# Fitting a helical minibinder to a Planctomycetia diguanylate cyclase

This site on a diguanylate cyclase from Planctomycetia poses a problem of mixed chemistry. Its helices expose alanines and a few larger nonpolar side chains among lysines, arginines and an aspartate, so a binder has to cover greasy surface without stranding charges away from water. The structures and binding outcomes described here are all computed predictions, not measurements.

Target sequence: MIDPASLDHAIAAHAKWKFRLREAINTGQSEWTVEKVRPDDQCEFGKWLNSLPLPDRMRKEWREVKVLHAGFHAAAADVLASALAGRQSEAAAAIAPGGAFADVSTKLVRLITEWKKTAAGPQAR

Starting binder, 64 residues: DDEDELEAYEGLFLLAEDDPELFPTAIDIVERNGGGNPKARRLIREMRKAHAAALRRRARRRRR

Here is the predicted structure of the unmutated complex.
Amino acid sequence: MIDPASLDHAIAAHAKWKFRLREAINTGQSEWTVEKVRPDDQCEFGKWLNSLPLPDRMRKEWREVKVLHAGFHAAAADVLASALAGRQSEAAAAIAPGGAFADVSTKLVRLITEWKKTAAGPQAR
Amino acid sequence: DDEDELEAYEGLFLLAEDDPELFPTAIDIVERNGGGNPKARRLIREMRKAHAAALRRRARRRRR
């Protein structure tokens, strides 16, 4: 039902944002706007989550990932806003270990990784 | 293409540095998807070294 490769793609796509946010902090510039980053339903993964059949969307894994994914977008948008406003120290703290972005991003990746294990279980055959 | 893929792999490395338990996940994804790319193979080697260093650091903290 859920393809593990789709979850790998989601992990990789969201990991890219840590790299992009670090670059935004370093340069004070980004090709993305806060308004484009904040919504959790405009990225490929968000659209995919919302496209899943109702049985999948009723599962605990989907609900937990949905919440953390929204939190990821909110935290990423906050980091970008700080970086673009010239508040590099605030943005760097959020992306550093223990910061709000670091916390939500590692939790999201852990949760997607766990979902991948249950998606690859008996039905992988 | 290659640069976008490598940005994702560097992002995985950065996340795993934040939470070393993620290194196996990050390495696995890069191996499956980037194994033909020499730069991705270099990142895998660096991630393995960083993972080992993090495990050594954790072991030292548990000692008195």

Each trial makes one substitution in the reference, meaning the best binder so far, and only a substitution that improves on it is carried forward.

## The first helix, the following loop and the target's basic residues

Tryptophan in place of Asp4 gives a predicted loss. The aspartate forms salt bridges with target Lys16 and Arg20, whereas the indole only rests against Lys16. Binder Leu15 also shifts from target Ala15 and Lys18 toward Ser105, Thr106 and Val109, so the cost may reflect both lost charge pairing and altered seating.

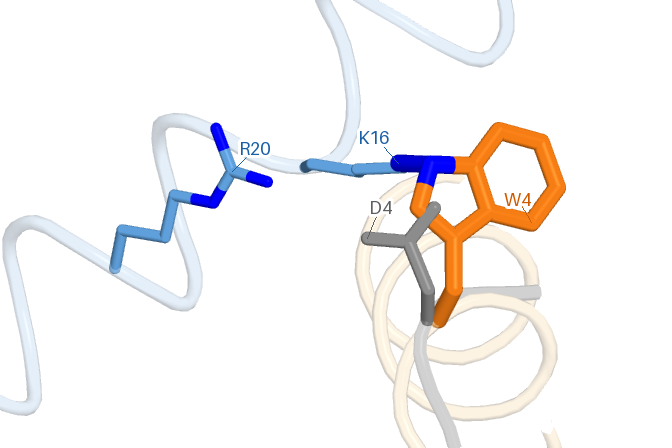
Tryptophan (orange) in place of Asp4 (gray), with target Lys16 and Arg20 in blue. The close-ups each come from a single predicted structure, whose polar contacts are dashed; the discussion ignores those that don't recur across predictions.

Leucine in place of Gly11 causes a large predicted loss. The glycine just grazes target Ala15 and Phe19, and with leucine the binder can no longer be placed reliably. A likely reading is that the helix passes too close to the target here to fit a bulky side chain.

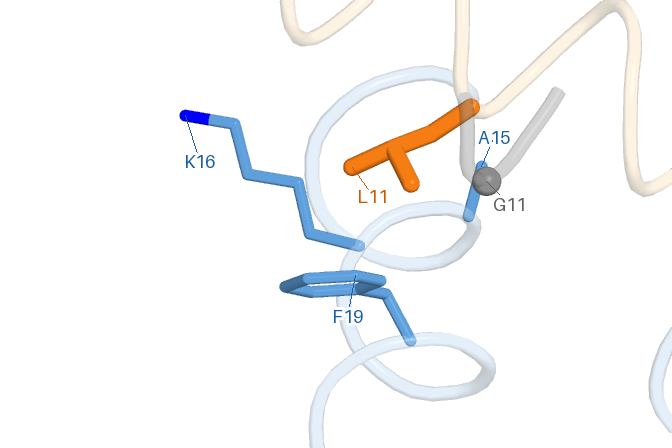
Leucine in place of Gly11, with target Ala15, Lys16 and Phe19.

With alanine in place of Asp18, the predicted loss is large. The salt bridge to target Lys18 disappears, leaving a methyl group that hardly reaches the lysine. No other contacts change, which suggests that this charge pair matters a great deal.

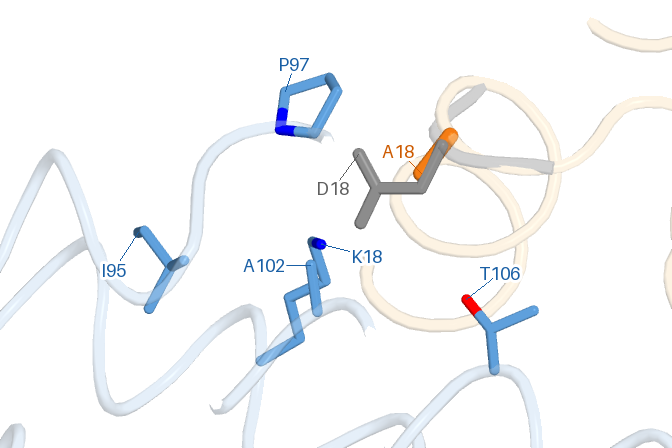
Alanine in place of Asp18, with target Lys18, Ile95, Pro97, Ala102 and Thr106.

Alanine in place of Glu7 leaves the prediction about level. The glutamate lies against target Lys16 and Phe19 and pairs with Arg20, while alanine keeps only the Phe19 contact. Binder Asp4 loses its bridge to Arg20 as well, so pairing with that arginine appears dispensable.

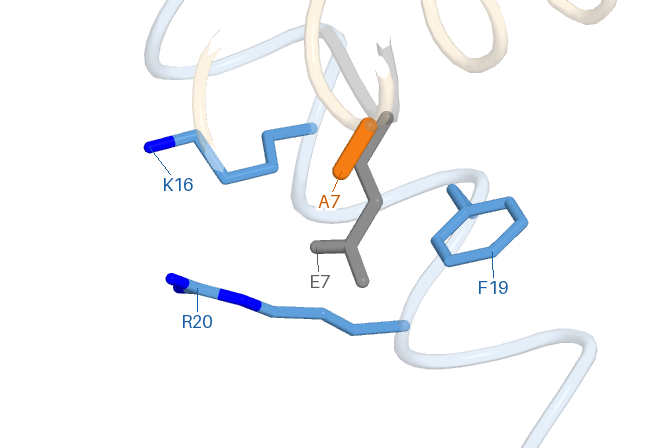
Alanine in place of Glu7, with target Lys16, Phe19 and Arg20.

Glutamine in place of Asp19, in the loop between the binder's helices, brings a predicted loss. Either side chain touches target Thr106, but the neutral amide cannot reproduce the aspartate's salt bridge to Arg110. The missing charge is the probable cause.

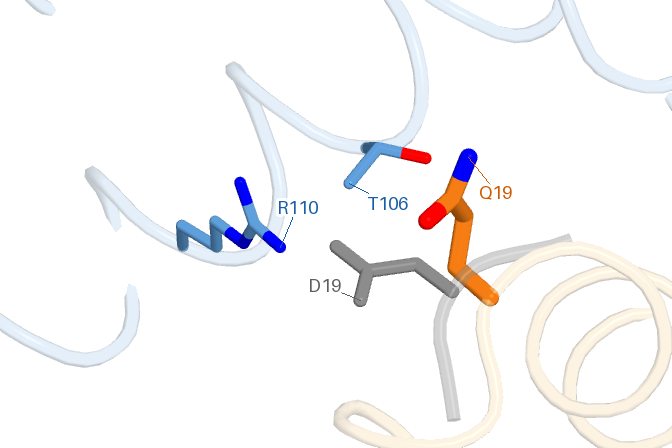
Glutamine in place of Asp19, with target Thr106 and Arg110.

Arginine in place of Glu7 produces a predicted loss. Contact with target Phe19 survives, while those with Lys16 and Arg20 go. Alanine gives up the same contacts without penalty, so the likelier problem is the added positive charge beside these basic residues.

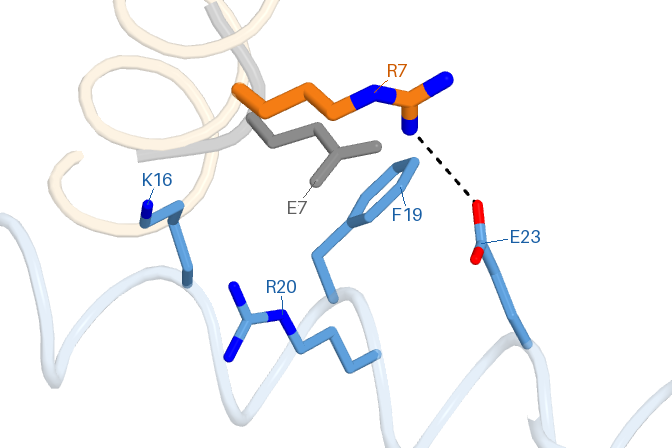
Arginine in place of Glu7, with target Lys16, Phe19, Arg20 and Glu23.

Tryptophan in place of Gly11 leads to a large predicted loss. Where glycine sits lightly against target Ala15 and Phe19, the indole leaves no trustworthy bound arrangement. Together with the leucine result, this suggests that sparse contact at a glycine need not mean there is room to fill.

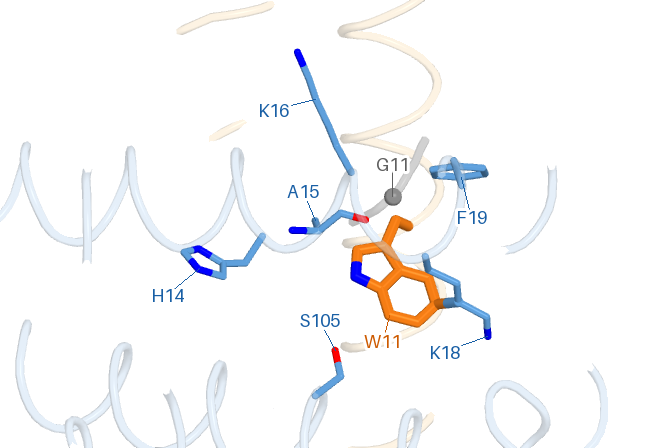
Tryptophan in place of Gly11, with target His14, Ala15, Lys16, Lys18, Phe19 and Ser105.

Glutamine in place of Glu7 makes no appreciable difference to the prediction. It preserves the packing against target Lys16 and Phe19, but neither it nor binder Asp4 now bridges to Arg20. Removing this charge again seems harmless, unlike reversing it. The starting design remains the reference.

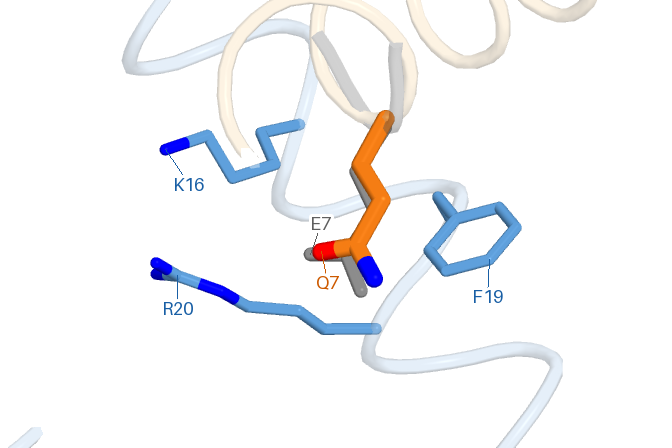
Glutamine in place of Glu7, with target Lys16, Phe19 and Arg20.

## Around target Asp8, Ile11 and Ala12

Tyrosine in place of Asn33, on the binder's second helix, yields a predicted gain. The asparagine has no consistent contact with the target, whereas tyrosine lies against target Asp8 and hydrogen bonds to it. Its longer reach and its hydroxyl, a good donor for a carboxylate, plausibly explain the benefit. The Tyr33 design becomes the reference.

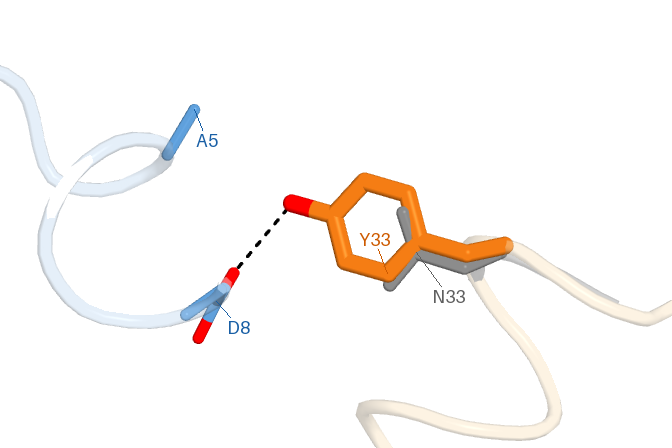
Tyrosine in place of Asn33, with target Ala5 and Asp8.

Phenylalanine in place of Leu12, on the first helix, results in a large predicted loss. Leucine touches target Ala15, and the ring keeps that contact while adding Ile11 and Ala12. The contacts alone do not explain the result, though a rigid ring may crowd closely spaced helices.

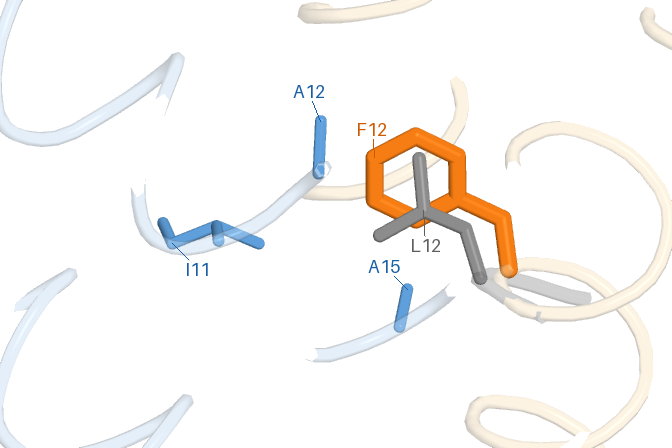
Phenylalanine in place of Leu12, with target Ile11, Ala12 and Ala15.

For glutamine in place of Ala8, the outcome is a predicted loss. Both residues meet target Ala12 and Lys16, but with glutamine, binder Glu7 leaves Lys16 and binder Leu15 picks up target Ser105, Thr106 and Val109. The longer polar side chain may nudge the helix out of a fit that suits a methyl group.

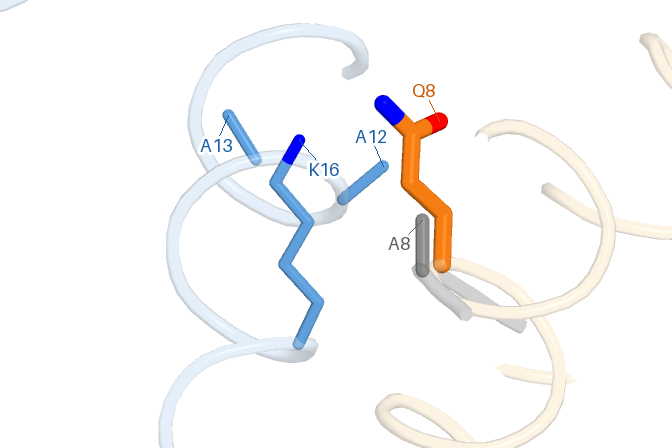
Glutamine in place of Ala8, with target Ala12, Ala13 and Lys16.

Phenylalanine in place of Leu22, on the second helix, is predicted to be roughly neutral. Leucine covers target Thr106, Val109 and Arg110, while the ring sits against Ile11 and Val109. One patch of packing seems to compensate for the other, and the reference keeps leucine.

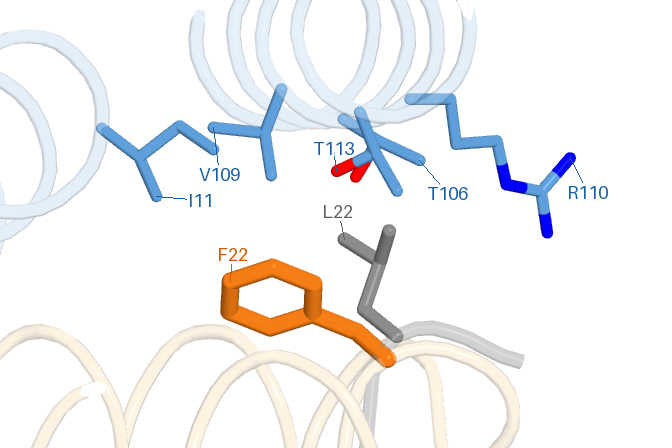
Phenylalanine in place of Leu22, with target Ile11, Thr106, Val109, Arg110 and Thr113.

## The centre of the interface and its flanks

Methionine in place of Glu7 brings neither a predicted gain nor a loss. In this reference the glutamate already lacks its bridge to target Arg20 and simply leans on Lys16 and Phe19. Methionine's flexible chain does the same, apparently just as well.

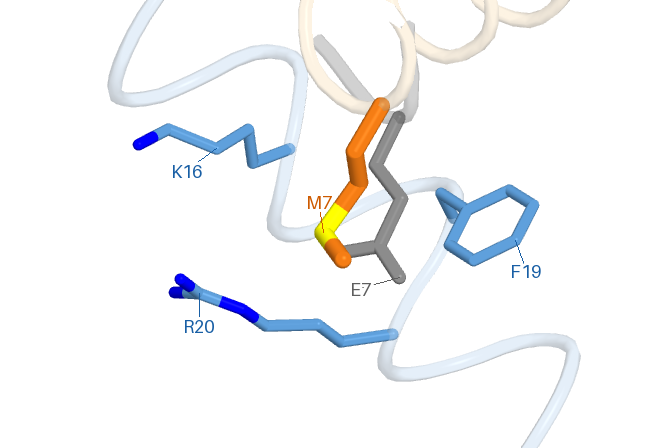
Methionine in place of Glu7, with target Lys16, Phe19 and Arg20.

Serine in place of Tyr33 gives a predicted loss. The hydrogen bond and packing with target Asp8 both vanish, and serine finds no lasting partner. A hydroxyl on a short side chain seems insufficient, which supports the idea that tyrosine helps through its reach.

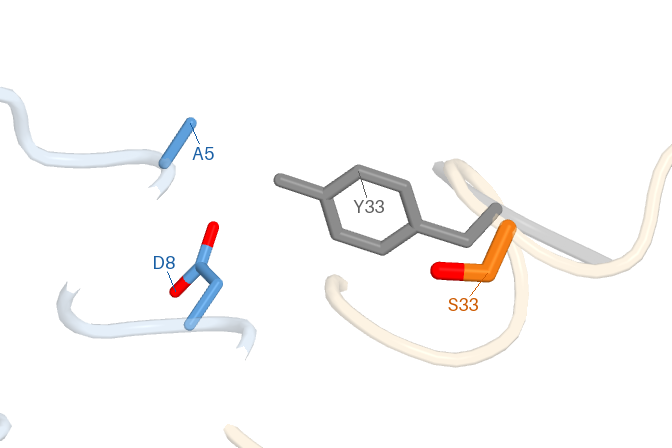
Serine in place of Tyr33, with target Ala5 and Asp8.

Glycine in place of Leu15, on the first helix, comes out as a predicted loss. Leucine's packing against target Ala15 and Lys18 gives way to a faint brush with Thr106. Less nonpolar surface is probably buried, and glycine's flexibility may also weaken the helix.

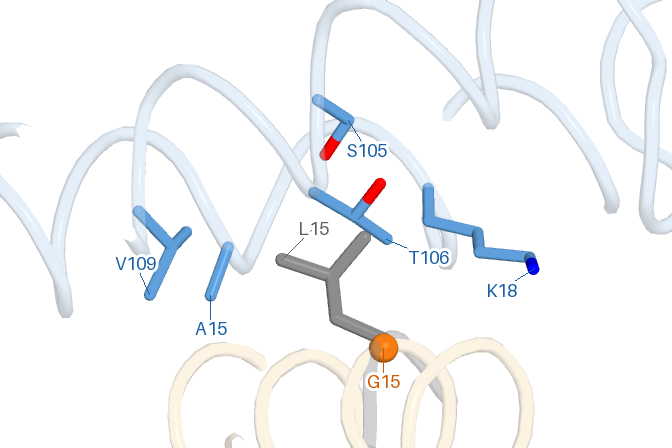
Glycine in place of Leu15, with target Ala15, Lys18, Ser105, Thr106 and Val109.

With isoleucine in place of Glu7, the prediction is essentially unchanged. The branched side chain retains the contacts with target Lys16 and Phe19, although binder Leu14 slips off Phe19. Extra hydrophobicity at this position seems to earn nothing, and glutamate stays.

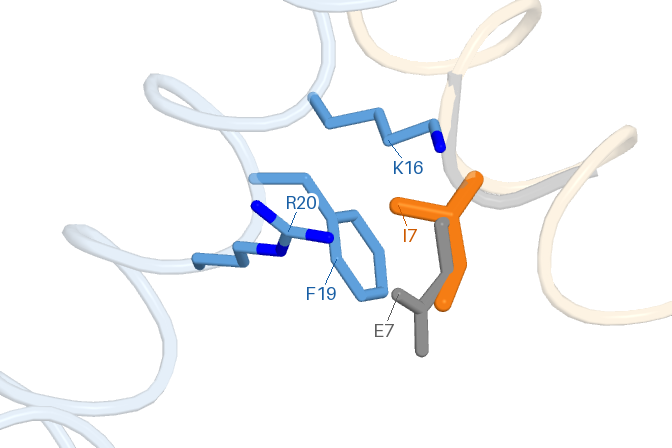
Isoleucine in place of Glu7, with target Lys16, Phe19 and Arg20.

Leucine in place of Arg32, on the second helix, is predicted to do about as well as the reference. The arginine's salt bridge to target Asp8 dwindles to a glancing contact, and binder Asp28 loses its bridge to target Lys116. These pairs may contribute little overall, as is common where water competes for the charges. Arginine is retained.

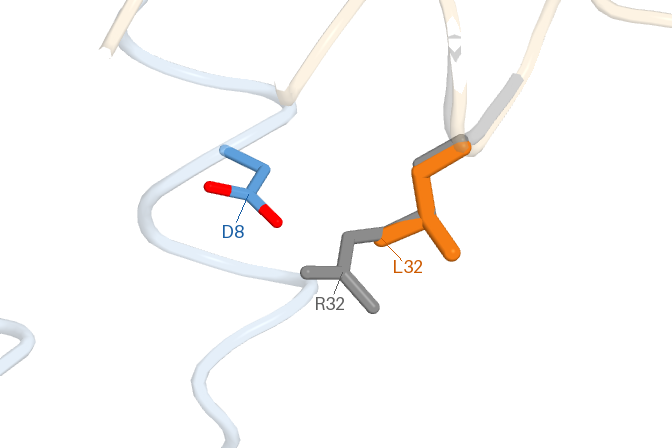
Leucine in place of Arg32, with target Asp8.

Tyrosine in place of Leu15 incurs a predicted loss. It keeps leucine's contacts with target Ala15 and Lys18, reaches Ser105 and Val109, and hydrogen bonds to Ser105. However, binder Leu22 comes away from target Thr106. The added contacts do not account for the outcome, but the ring may disturb neighbouring packing by more than it repays.

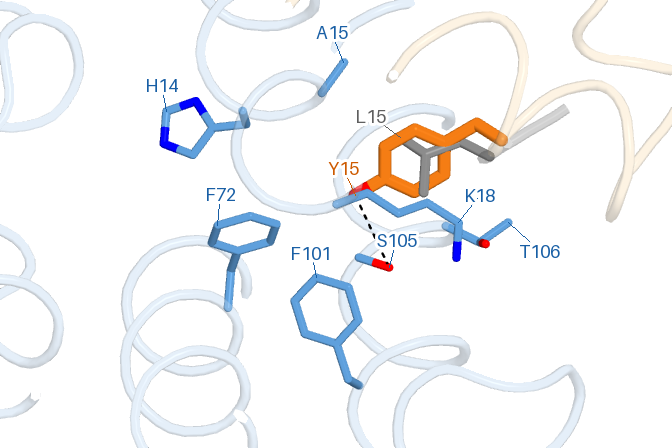
Tyrosine in place of Leu15, with target His14, Ala15, Lys18, Phe72, Phe101, Ser105 and Thr106.

Valine in place of Glu10, on the first helix, delivers a predicted gain and enters the reference. Both side chains rest on target Phe19, so no new contact explains the change. One reasonable inference is that a compact hydrocarbon suits the aromatic ring better and costs less to remove from water than a carboxylate.

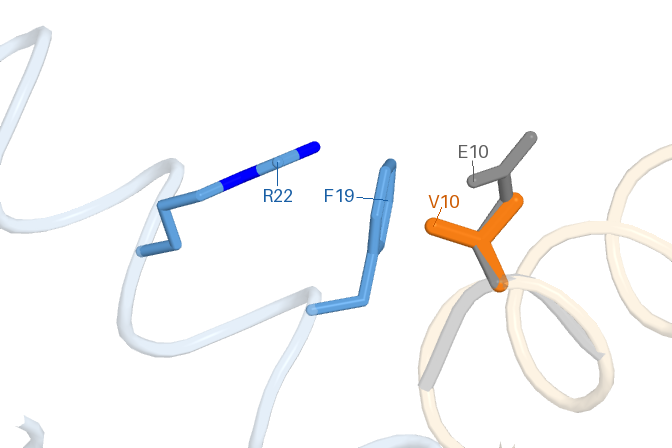
Valine in place of Glu10, with target Phe19 and Arg22.

## The interface as a whole

The best design carries valine in place of Glu10 and tyrosine in place of Asn33, which together give a large predicted gain over the start.

Final binder: DDEDELEAYVGLFLLAEDDPELFPTAIDIVERYGGGNPKARRLIREMRKAHAAALRRRARRRRR

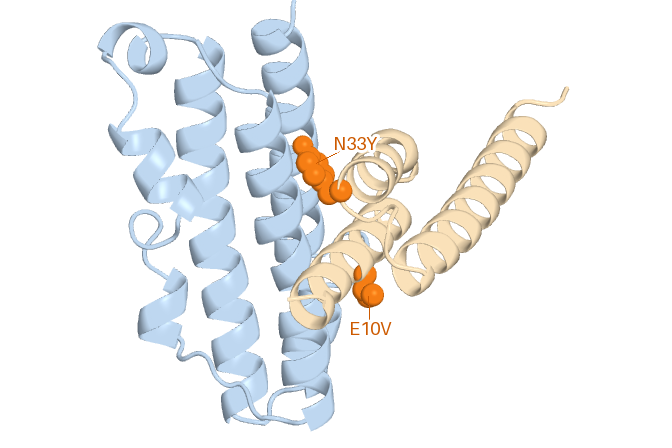
The final complex, with the target in pale blue, the binder in pale orange and the substituted Val10 and Tyr33 side chains as orange spheres.

For this target, the predictions favor a closely fitting first helix with modest side chains. On the binder, that means glycine at 11, alanine at 8, and leucines at 12 and 15 against target Ala15. Around that centre, they favor binder Asp18 paired with target Lys18, binder Asp19 paired with target Arg110, a small nonpolar residue such as valine at 10 against target Phe19, and tyrosine at 33 reaching target Asp8.

There is more freedom at binder position 7, which accepts glutamate and every neutral residue tried, while 22 tolerates phenylalanine and 32 tolerates leucine. The predictions argue most strongly against bulk at binder position 11, phenylalanine at 12 and removal of the acid at 18. They also disfavor tryptophan at 4, positive charge at 7, glutamine at 8 or 19, glycine or tyrosine at 15, and a short polar side chain at 33.